# Mutating a minibinder against a glutamine amidotransferase

The target, a glutamine amidotransferase from Actinomycetes (possibly one domain of it): MNGNGRNVAFLVAKEGIEQVELTDPWQAVQDAGATPKLISPESGSVQAYHHLTPGDTFSVDQTAAEADPAQFAALVLPGGVPNGDLLRWQEPARDFVRGFLDTGRPVAVICHGGWILVDVDAVRGRRITSWPSMATDFRNAGADWADEELIVDDTGPFTLISSRKPDDLPRFCEELVRRLDKI

The starting binder, 68 residues long: MKTVREQVLELVLAMLPEDKHEVVESIFNVFYGDNMILEYVLEEGEWKSVEELAEHIKDEIKNRPEFR

Predicted complex (target, then binder):
Amino acid sequence: MNGNGRNVAFLVAKEGIEQVELTDPWQAVQDAGATPKLISPESGSVQAYHHLTPGDTFSVDQTAAEADPAQFAALVLPGGVPNGDLLRWQEPARDFVRGFLDTGRPVAVICHGGWILVDVDAVRGRRITSWPSMATDFRNAGADWADEELIVDDTGPFTLISSRKPDDLPRFCEELVRRLDKI
Amino acid sequence: MKTVREQVLELVLAMLPEDKHEVVESIFNVFYGDNMILEYVLEEGEWKSVEELAEHIKDEIKNRPEFR
């Protein structure tokens, strides 16, 4: 084990991740003394983006099929339009999310990252925000979507933390870390 | 009235071979299909016009393995 026992899963597709929405929460998790792990449907590396331009690549720690959801203290879903779109199609990603939701531990999503929660029917009756273009998707899935910097919903079987865009990252990261400290 | 997304896609398609348009639209829809993102990057000034943004997107699509 990596020394403190608080692993945090960052689940991403092969490409299209909004880089700052991965790297800022990653750093915040590390600064809090926890260990971020990059989970993806495929092994190797993933390609992040700065909006519409390729950014850095990052090494996958475990594939979604190999990773045991019960070993993670929290799940973080970064955004990026291609990332959210590609990820929700991947059965191993949906299975990992379902397994993680069964733990009752916190889920934090930003921008397009929460798209996959629609596919696993995890937002019905929940309060959530996102990049605003997704509002109809969430409402049709039964969520109470609002345009807010940060929504923390404690009313369901797990805490759901959500934000809209990179400007919201300071509040998003603060709340993520607060919930990790409760574990 | 055409959205930014529609304007950009039309320009991208006009700059690329007709026999590639199906794959170009497929790539565009996944990577560049959120109209609010396209509006946002223009408002931020990263690209000065729909034409400049379309040139950038055209170059990125051409670099995709699906295109080649």
């Amino acid at each position: 084990m990596n020394g403190n026992g608080r692993n945090v899963a960052f689940l991403v597709a092969k490409e299209g991740i909004e880089q700052v929405e991965l790297t800022d929460p990653w750093q915040a998790v590390q600064d809090a003394g926890a260990t971020p792990k990059l989970i993806s449907p495929e092994s190797g590396s993933v390609q992040a983006y700065h909006h519409l331009t390729p950014g850095d690549t990052f090494s996958v720690d475990q594939t979604a099929a190999e990773a045991d959801p019960a070993q993670f203290a929290a799940l973080v879903l970064p955004g990026g339009v291609p990332n959210g779109d590609l990820l929700r199609w991947q059965e191993p990603a949906r299975d990992f999310v379902r397994g993680f939701l069964d733990t009752g531990r916190p889920v934090a999503v930003i921008c397009h990252g929460g798209w996959i929660l629609v596919d696993v029917d995890a937002v019905r009756g929940r309060r959530i925000t996102s990049w605003p273009s997704m509002a109809t998707d969430f409402r049709n899935a039964g969520a109470d979507w609002a345009d807010e910097e940060l929504i923390v919903d404690d009313t369901g079987p797990f805490t759901l933390i959500s934000s809209r865009k990179p400007d919201d990252l300071p509040r998003f990261c603060e709340e993520l870390v607060r919930r990790l400290d409760k574990i | 009235m055409k959205t930014v997304r529609e304007q950009v896609l039309e320009l991208v398609l006009a700059m690329l071979p007709e026999d590639k348009h199906e794959v170009v639209e497929s790539i565009f829809n996944v990577f560049y299909g959120d109209n609010m993102i396209l509006e946002y990057v223009l408002e931020e000034g990263e690209w000065k016009s729909v034409e400049e943004l379309a040139e950038h997107i055209k170059d990125e699509i051409k670099n995709r393995p699906e295109f080649r």

On the target, the site combines loop residues (Glu15, His51, Leu52, Trp131), strand residues (Tyr49, Thr53, Pro54) and helical ones (Val81, Pro82, His112, Pro132, Ser133). The binder meets it with helices 2, 3 and 4 and nearby loops.

All structures and outcomes here are computed, not measured in an assay. Each step mutates the best design so far, called the parent.

## Step 1: D34R

The binder's loop residue Asp34 rests on target Val81 and hydrogen-bonds to target His112 and Ser133. D34R is predicted to leave the binder far inferior to the parent. No reliable complex emerges, probably because a long, positive arginine cannot replace a short hydrogen-bond acceptor here.

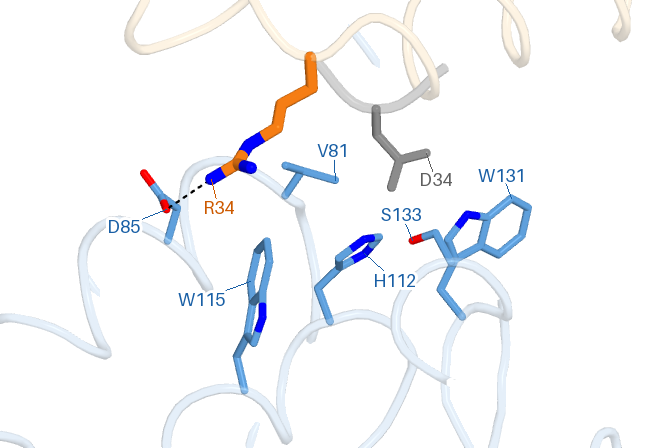
D34R near target Val81, His112 and Ser133, with the old side chain gray, the new one orange and target residues blue. Dashes in these pictures mark polar contacts in a single prediction; the text goes by what most predictions agree on, which may be fewer bonds.

## Step 2: R64N

Arg64, in a binder loop, forms a salt bridge with target Glu15. The R64N variant is expected to bind much more weakly than the parent. Its placement becomes uncertain, plausibly because asparagine lacks both the charge and the reach for that bridge.

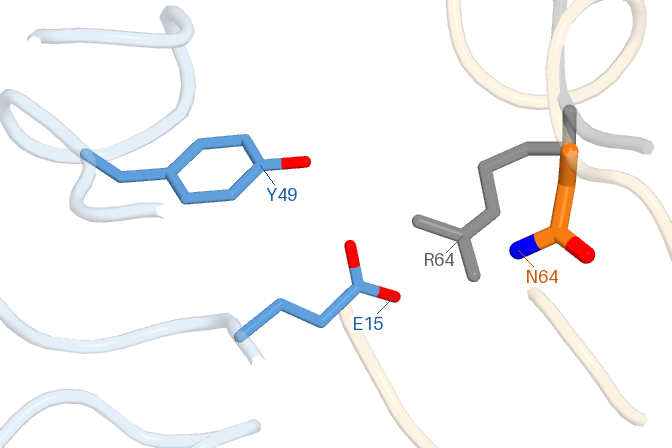
R64N with target Glu15 and Tyr49.

## Step 3: Y40W and E46K

Tyr40, on binder helix 3, lies against target Trp131, while loop residue Glu46 grazes target His51 and Thr53. For predicted binding, Y40W with E46K is harmful.

The new tryptophan touches target His51, Trp131 and Pro166. Lys46 hydrogen-bonds to target Thr53, while binder His56 loses its own bond to that residue. The exchange may be a poor one, but neither mutation can be blamed alone.

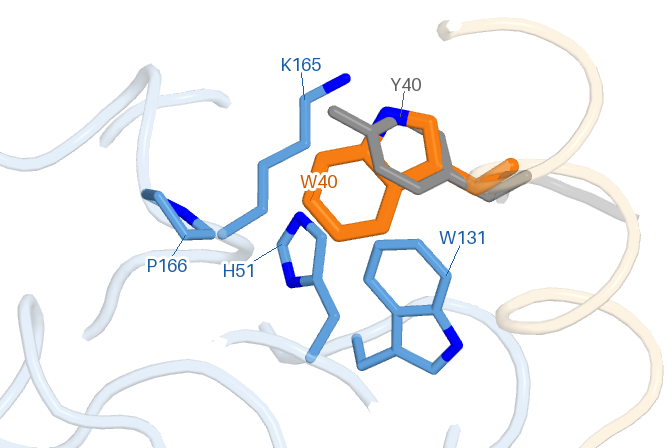
Y40W with target His51, Trp131 and Pro166.

## Step 4: F31E and E46R

Phe31, on binder helix 2, nestles against target Glu15, Tyr49 and Pro82, and Glu46 sits at the fringe of the interface. The computed outcome of F31E with E46R is a large loss of binding. There is no dependable structure to inspect. Trading an aromatic ring for a negative charge near target Glu15 looks costly, though Arg46 may contribute.

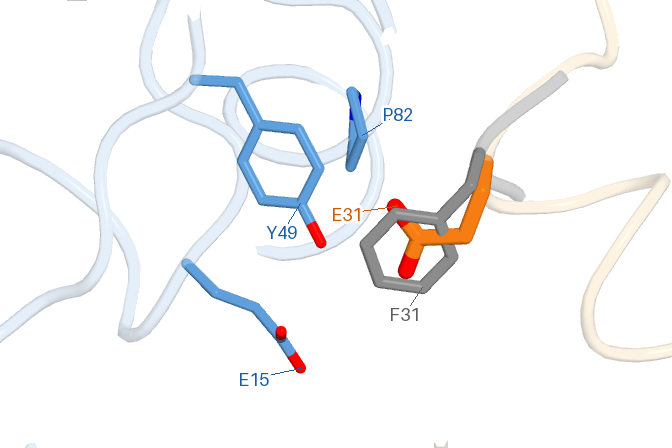
F31E laid onto the parent's pose, with target Glu15, Tyr49 and Pro82.

## Step 5: Y32Q

The binder's loop residue Tyr32 leans on target Leu52. The Y32Q mutant is predicted to bind far less avidly than the parent. It finds no convincing position on the target, suggesting that flexible, polar glutamine cannot cover the leucine as a ring does.

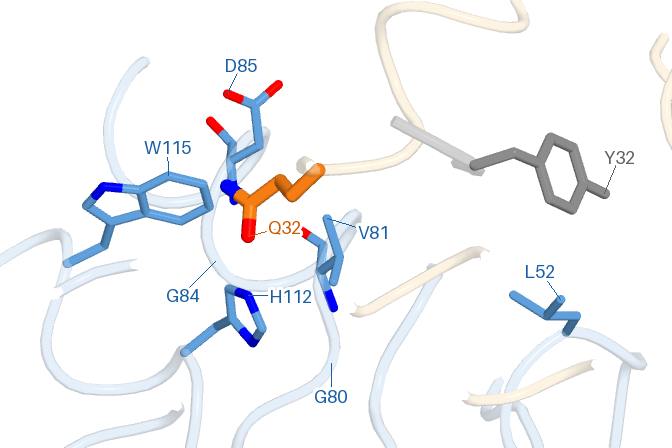
Y32Q laid onto the parent's pose, with target Leu52, Val81 and His112.

## Step 6: Y40D and V41E

On binder helix 3, Tyr40 contacts target Trp131, and Val41 contacts target His51 and Leu52. Together, Y40D and V41E make the modelled binder much poorer than the parent. The docking is unreliable. Two carboxylates probably suit this largely nonpolar patch badly, although their effects cannot be separated.

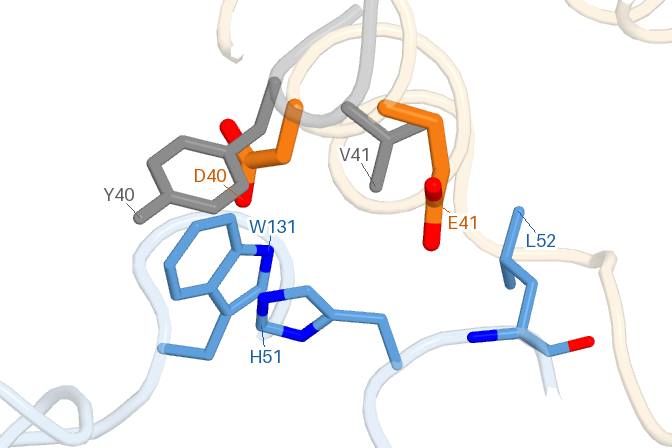
Y40D and V41E laid onto the parent's pose, with target His51, Leu52 and Trp131.

## Step 7: V30I and I37Q

Val30, on binder helix 2, touches target Pro82, and Ile37, on helix 3, touches target Trp131. Set against the parent, the V30I and I37Q variant is predicted to bind tighter, and it becomes the new parent.

Ile30 keeps target Pro82 and also reaches Leu86. Gln37 only brushes target Glu18, His51, Leu52, Val81 and Trp131, while binder Asp34 gains a hydrogen bond to Trp131. Either the extended nonpolar contact or the better-anchored aspartate could explain the gain, so the credit belongs to the pair.

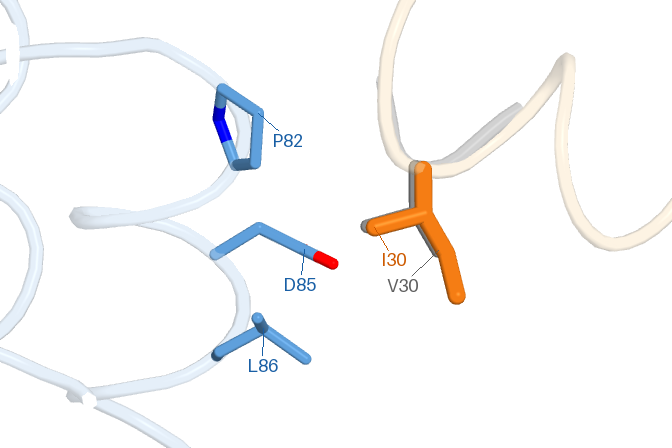
V30I with target Pro82, Asp85 and Leu86.

## Step 8: H56Y

His56, on binder helix 4, hydrogen-bonds to target Thr53 and to the backbone of target Leu52. For predicted binding, H56Y is inconsequential, and the parent stays.

Tyrosine keeps the backbone bond and rests against Leu52, but drops the bond to Thr53. Elsewhere, binder Tyr40 picks up target His51, and binder Glu60 leaves target Pro54. The gains and losses seem to cancel.

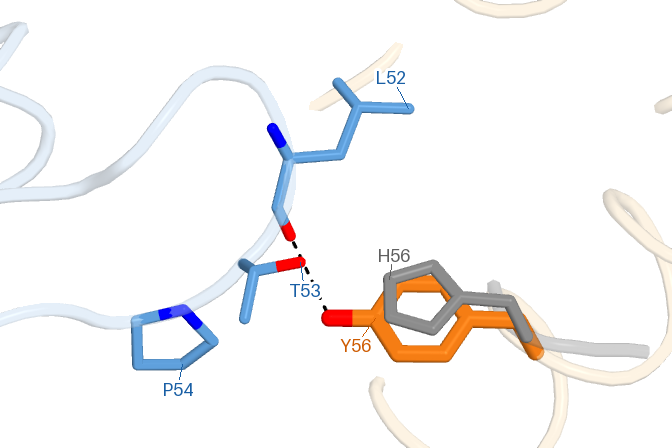
H56Y with target Leu52, Thr53 and Pro54.

## Step 9: Y40I

Here binder Tyr40, the partner of target Trp131, changes alone. The expected outcome of Y40I is a steep loss of binding. No trustworthy complex results, which suggests that hydrophobicity is not enough: branched isoleucine lacks tyrosine's reach, flat face and hydroxyl.

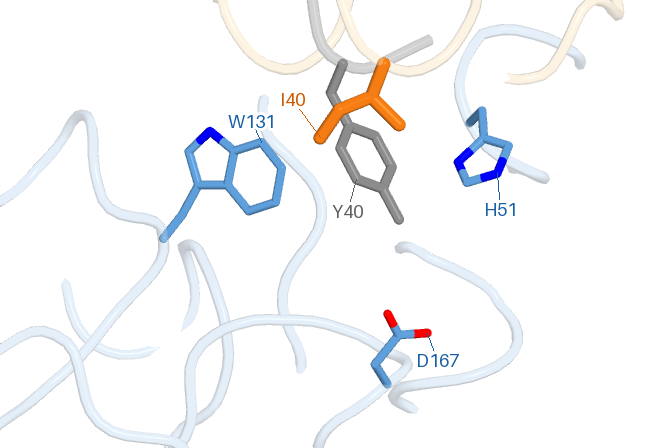
Y40I with target His51, Trp131 and Asp167.

## Step 10: F31Y

This mutation adds a hydroxyl to binder Phe31, which sits among target Glu15, Tyr49 and Pro82. By prediction, the F31Y mutant should hold the target far less tightly than the parent.

Tyr31 hydrogen-bonds to target Glu15 and still touches Pro82, but the Tyr49 contact disappears, as does binder Glu60's contact with target Pro54. Accommodating the hydroxyl may shift the ring, at a cost the new bond does not repay.

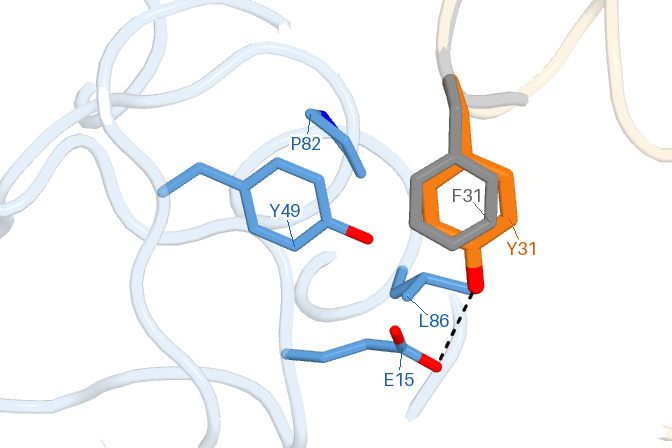
F31Y with target Glu15, Tyr49 and Pro82.

## Step 11: L53T and H56F

On binder helix 4, Leu53 just skims target Leu52, while His56 bonds to that residue's backbone and to target Thr53. L53T with H56F leaves the binder far below the parent in computed binding.

The binder docks differently, and neither new residue keeps a stable target contact. Phenylalanine's ring cannot form those hydrogen bonds, and threonine may weaken the helix, so either could be responsible.

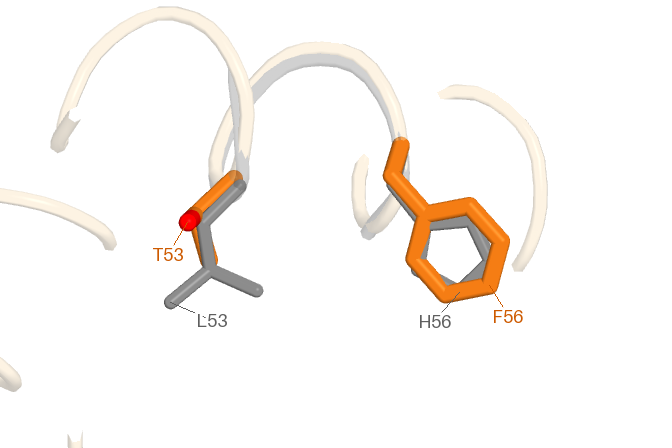
L53T and H56F, with the old binder laid onto the new pose and no target residue close enough to draw.

## Step 12: D34F and Q37F

Binder Asp34 now hydrogen-bonds to target His112, Trp131 and Ser133, while Gln37 makes only glancing contacts. The D34F and Q37F variant is predicted to bind much more weakly than the parent. The complex is poorly defined. Losing the aspartate's bonds is a likely cause, consistent with D34R, though two bulky rings may also crowd the site.

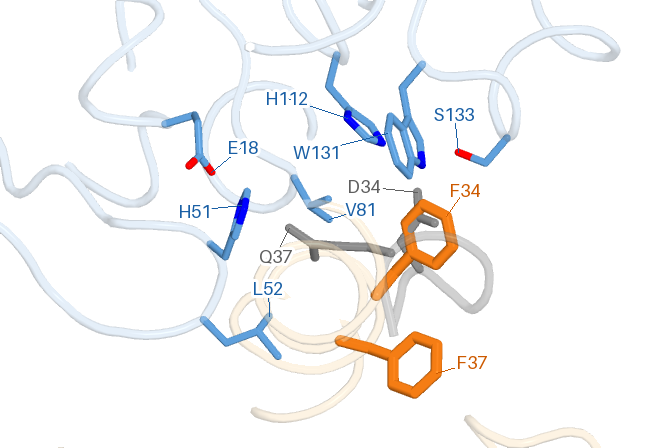
D34F and Q37F laid onto the parent's pose, with target His51, His112, Trp131 and Ser133.

## Step 13: F31V

Valine replaces the binder's Phe31 ring, which spans target Glu15, Tyr49 and Pro82. For modelled binding, F31V is very harmful. The binder gets no credible placement, presumably because valine is too small to fill the space. Together with F31Y, this points to a close fit for phenylalanine.

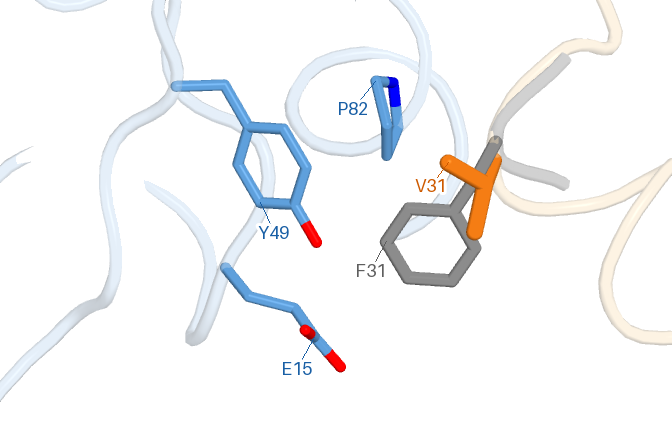
F31V laid onto the parent's pose, with target Glu15, Tyr49 and Pro82.

## Step 14: L53G

Binder Leu53, with its faint contact to target Leu52, loses its side chain. The predicted outcome of L53G is a large drop in binding.

Gly53 has no lasting target contact, and binder His56 gains packing against target Thr53. These small changes do not explain the drop. Leucine may instead support the binder's own fold, and glycine tends to destabilize helices.

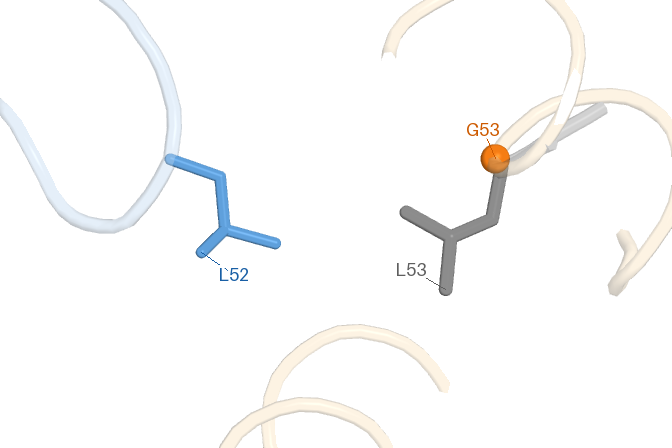
L53G with target Leu52.

## Step 15: E60N

Glu60, on binder helix 4, lies against target Pro54. The E60N mutant is expected to bind more avidly than the parent, and it takes over as parent.

Asn60 hydrogen-bonds to the backbone of target Leu52, and binder Glu46 gains a hydrogen bond to target His51. Unlike a carboxylate, an amide can donate a hydrogen bond to a backbone carbonyl, which may explain the benefit.

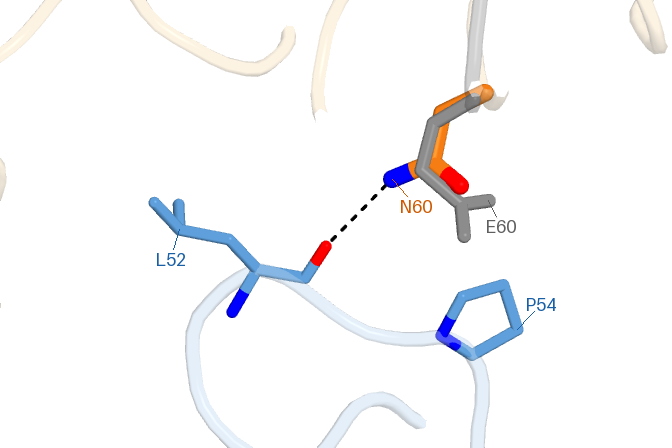
E60N with target Leu52 and Pro54.

## Step 16: Q37Y and N60D

Binder Gln37 lightly touches target Glu18, His51, Leu52, Val81 and Trp131, and Asn60 holds the backbone of target Leu52. Q37Y with N60D is predicted to make the binder inferior to the parent, which stays.

Tyr37 hydrogen-bonds to target Glu18 and His51 and packs extensively, but Asp60 gives up the backbone bond and merely grazes target Pro54. Binder Phe31 loses target Tyr49, Asp34 loses its bond to target Trp131, and Glu46 loses its bond to target His51. Binder Glu66 also comes near the like-charged target Glu15. These costs seem to outweigh the new contacts, though each mutation's share is unknown.

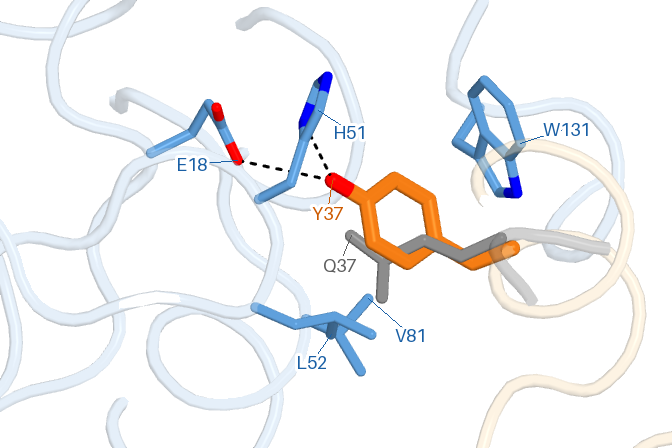
Q37Y with target Glu18, His51, Leu52, Val81 and Trp131.

## The resulting design

The best design carries V30I, I37Q and E60N: MKTVREQVLELVLAMLPEDKHEVVESIFNIFYGDNMQLEYVLEEGEWKSVEELAEHIKDNIKNRPEFR

Its interface is modelled with confidence, and it is predicted to bind far better than the starting binder.

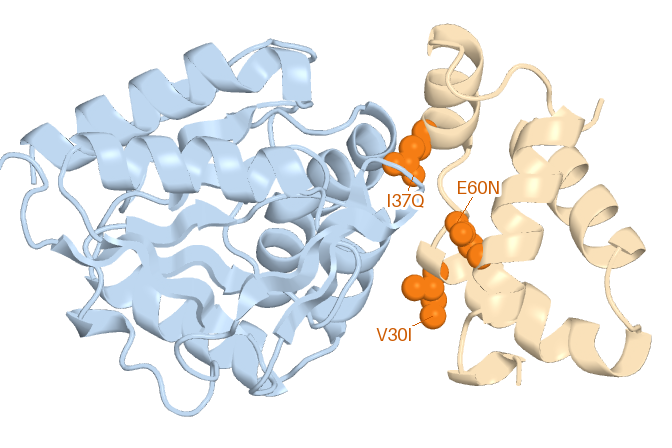
The final complex, with the target pale blue, the binder pale orange and the side chains changed by V30I, I37Q and E60N as orange spheres.

## What this target wants

The predictions favor two polar anchors on the binder: a short, acidic Asp34 for target His112, Trp131 and Ser133, and a long, positive Arg64 for target Glu15. They also favor three aromatics: Phe31 against target Tyr49 and Pro82, Tyr32 on target Leu52, and Tyr40 on target Trp131. Binder Met36, Val41 and Trp47 add packing, though none is tested alone.

Along the backbone of target Leu52, the predictions favor hydrogen-bond donors: histidine or tyrosine at binder position 56 and asparagine at 60. Binder Ile30 and Gln37 are favored as a pair, and Leu53 is worth keeping despite its faint contact.

The predictions argue against shrinking the aromatics, adding a hydroxyl at position 31, placing acids on the packing surfaces, or putting bulky residues at 34. They also caution against counting on new contacts that come at the expense of existing ones.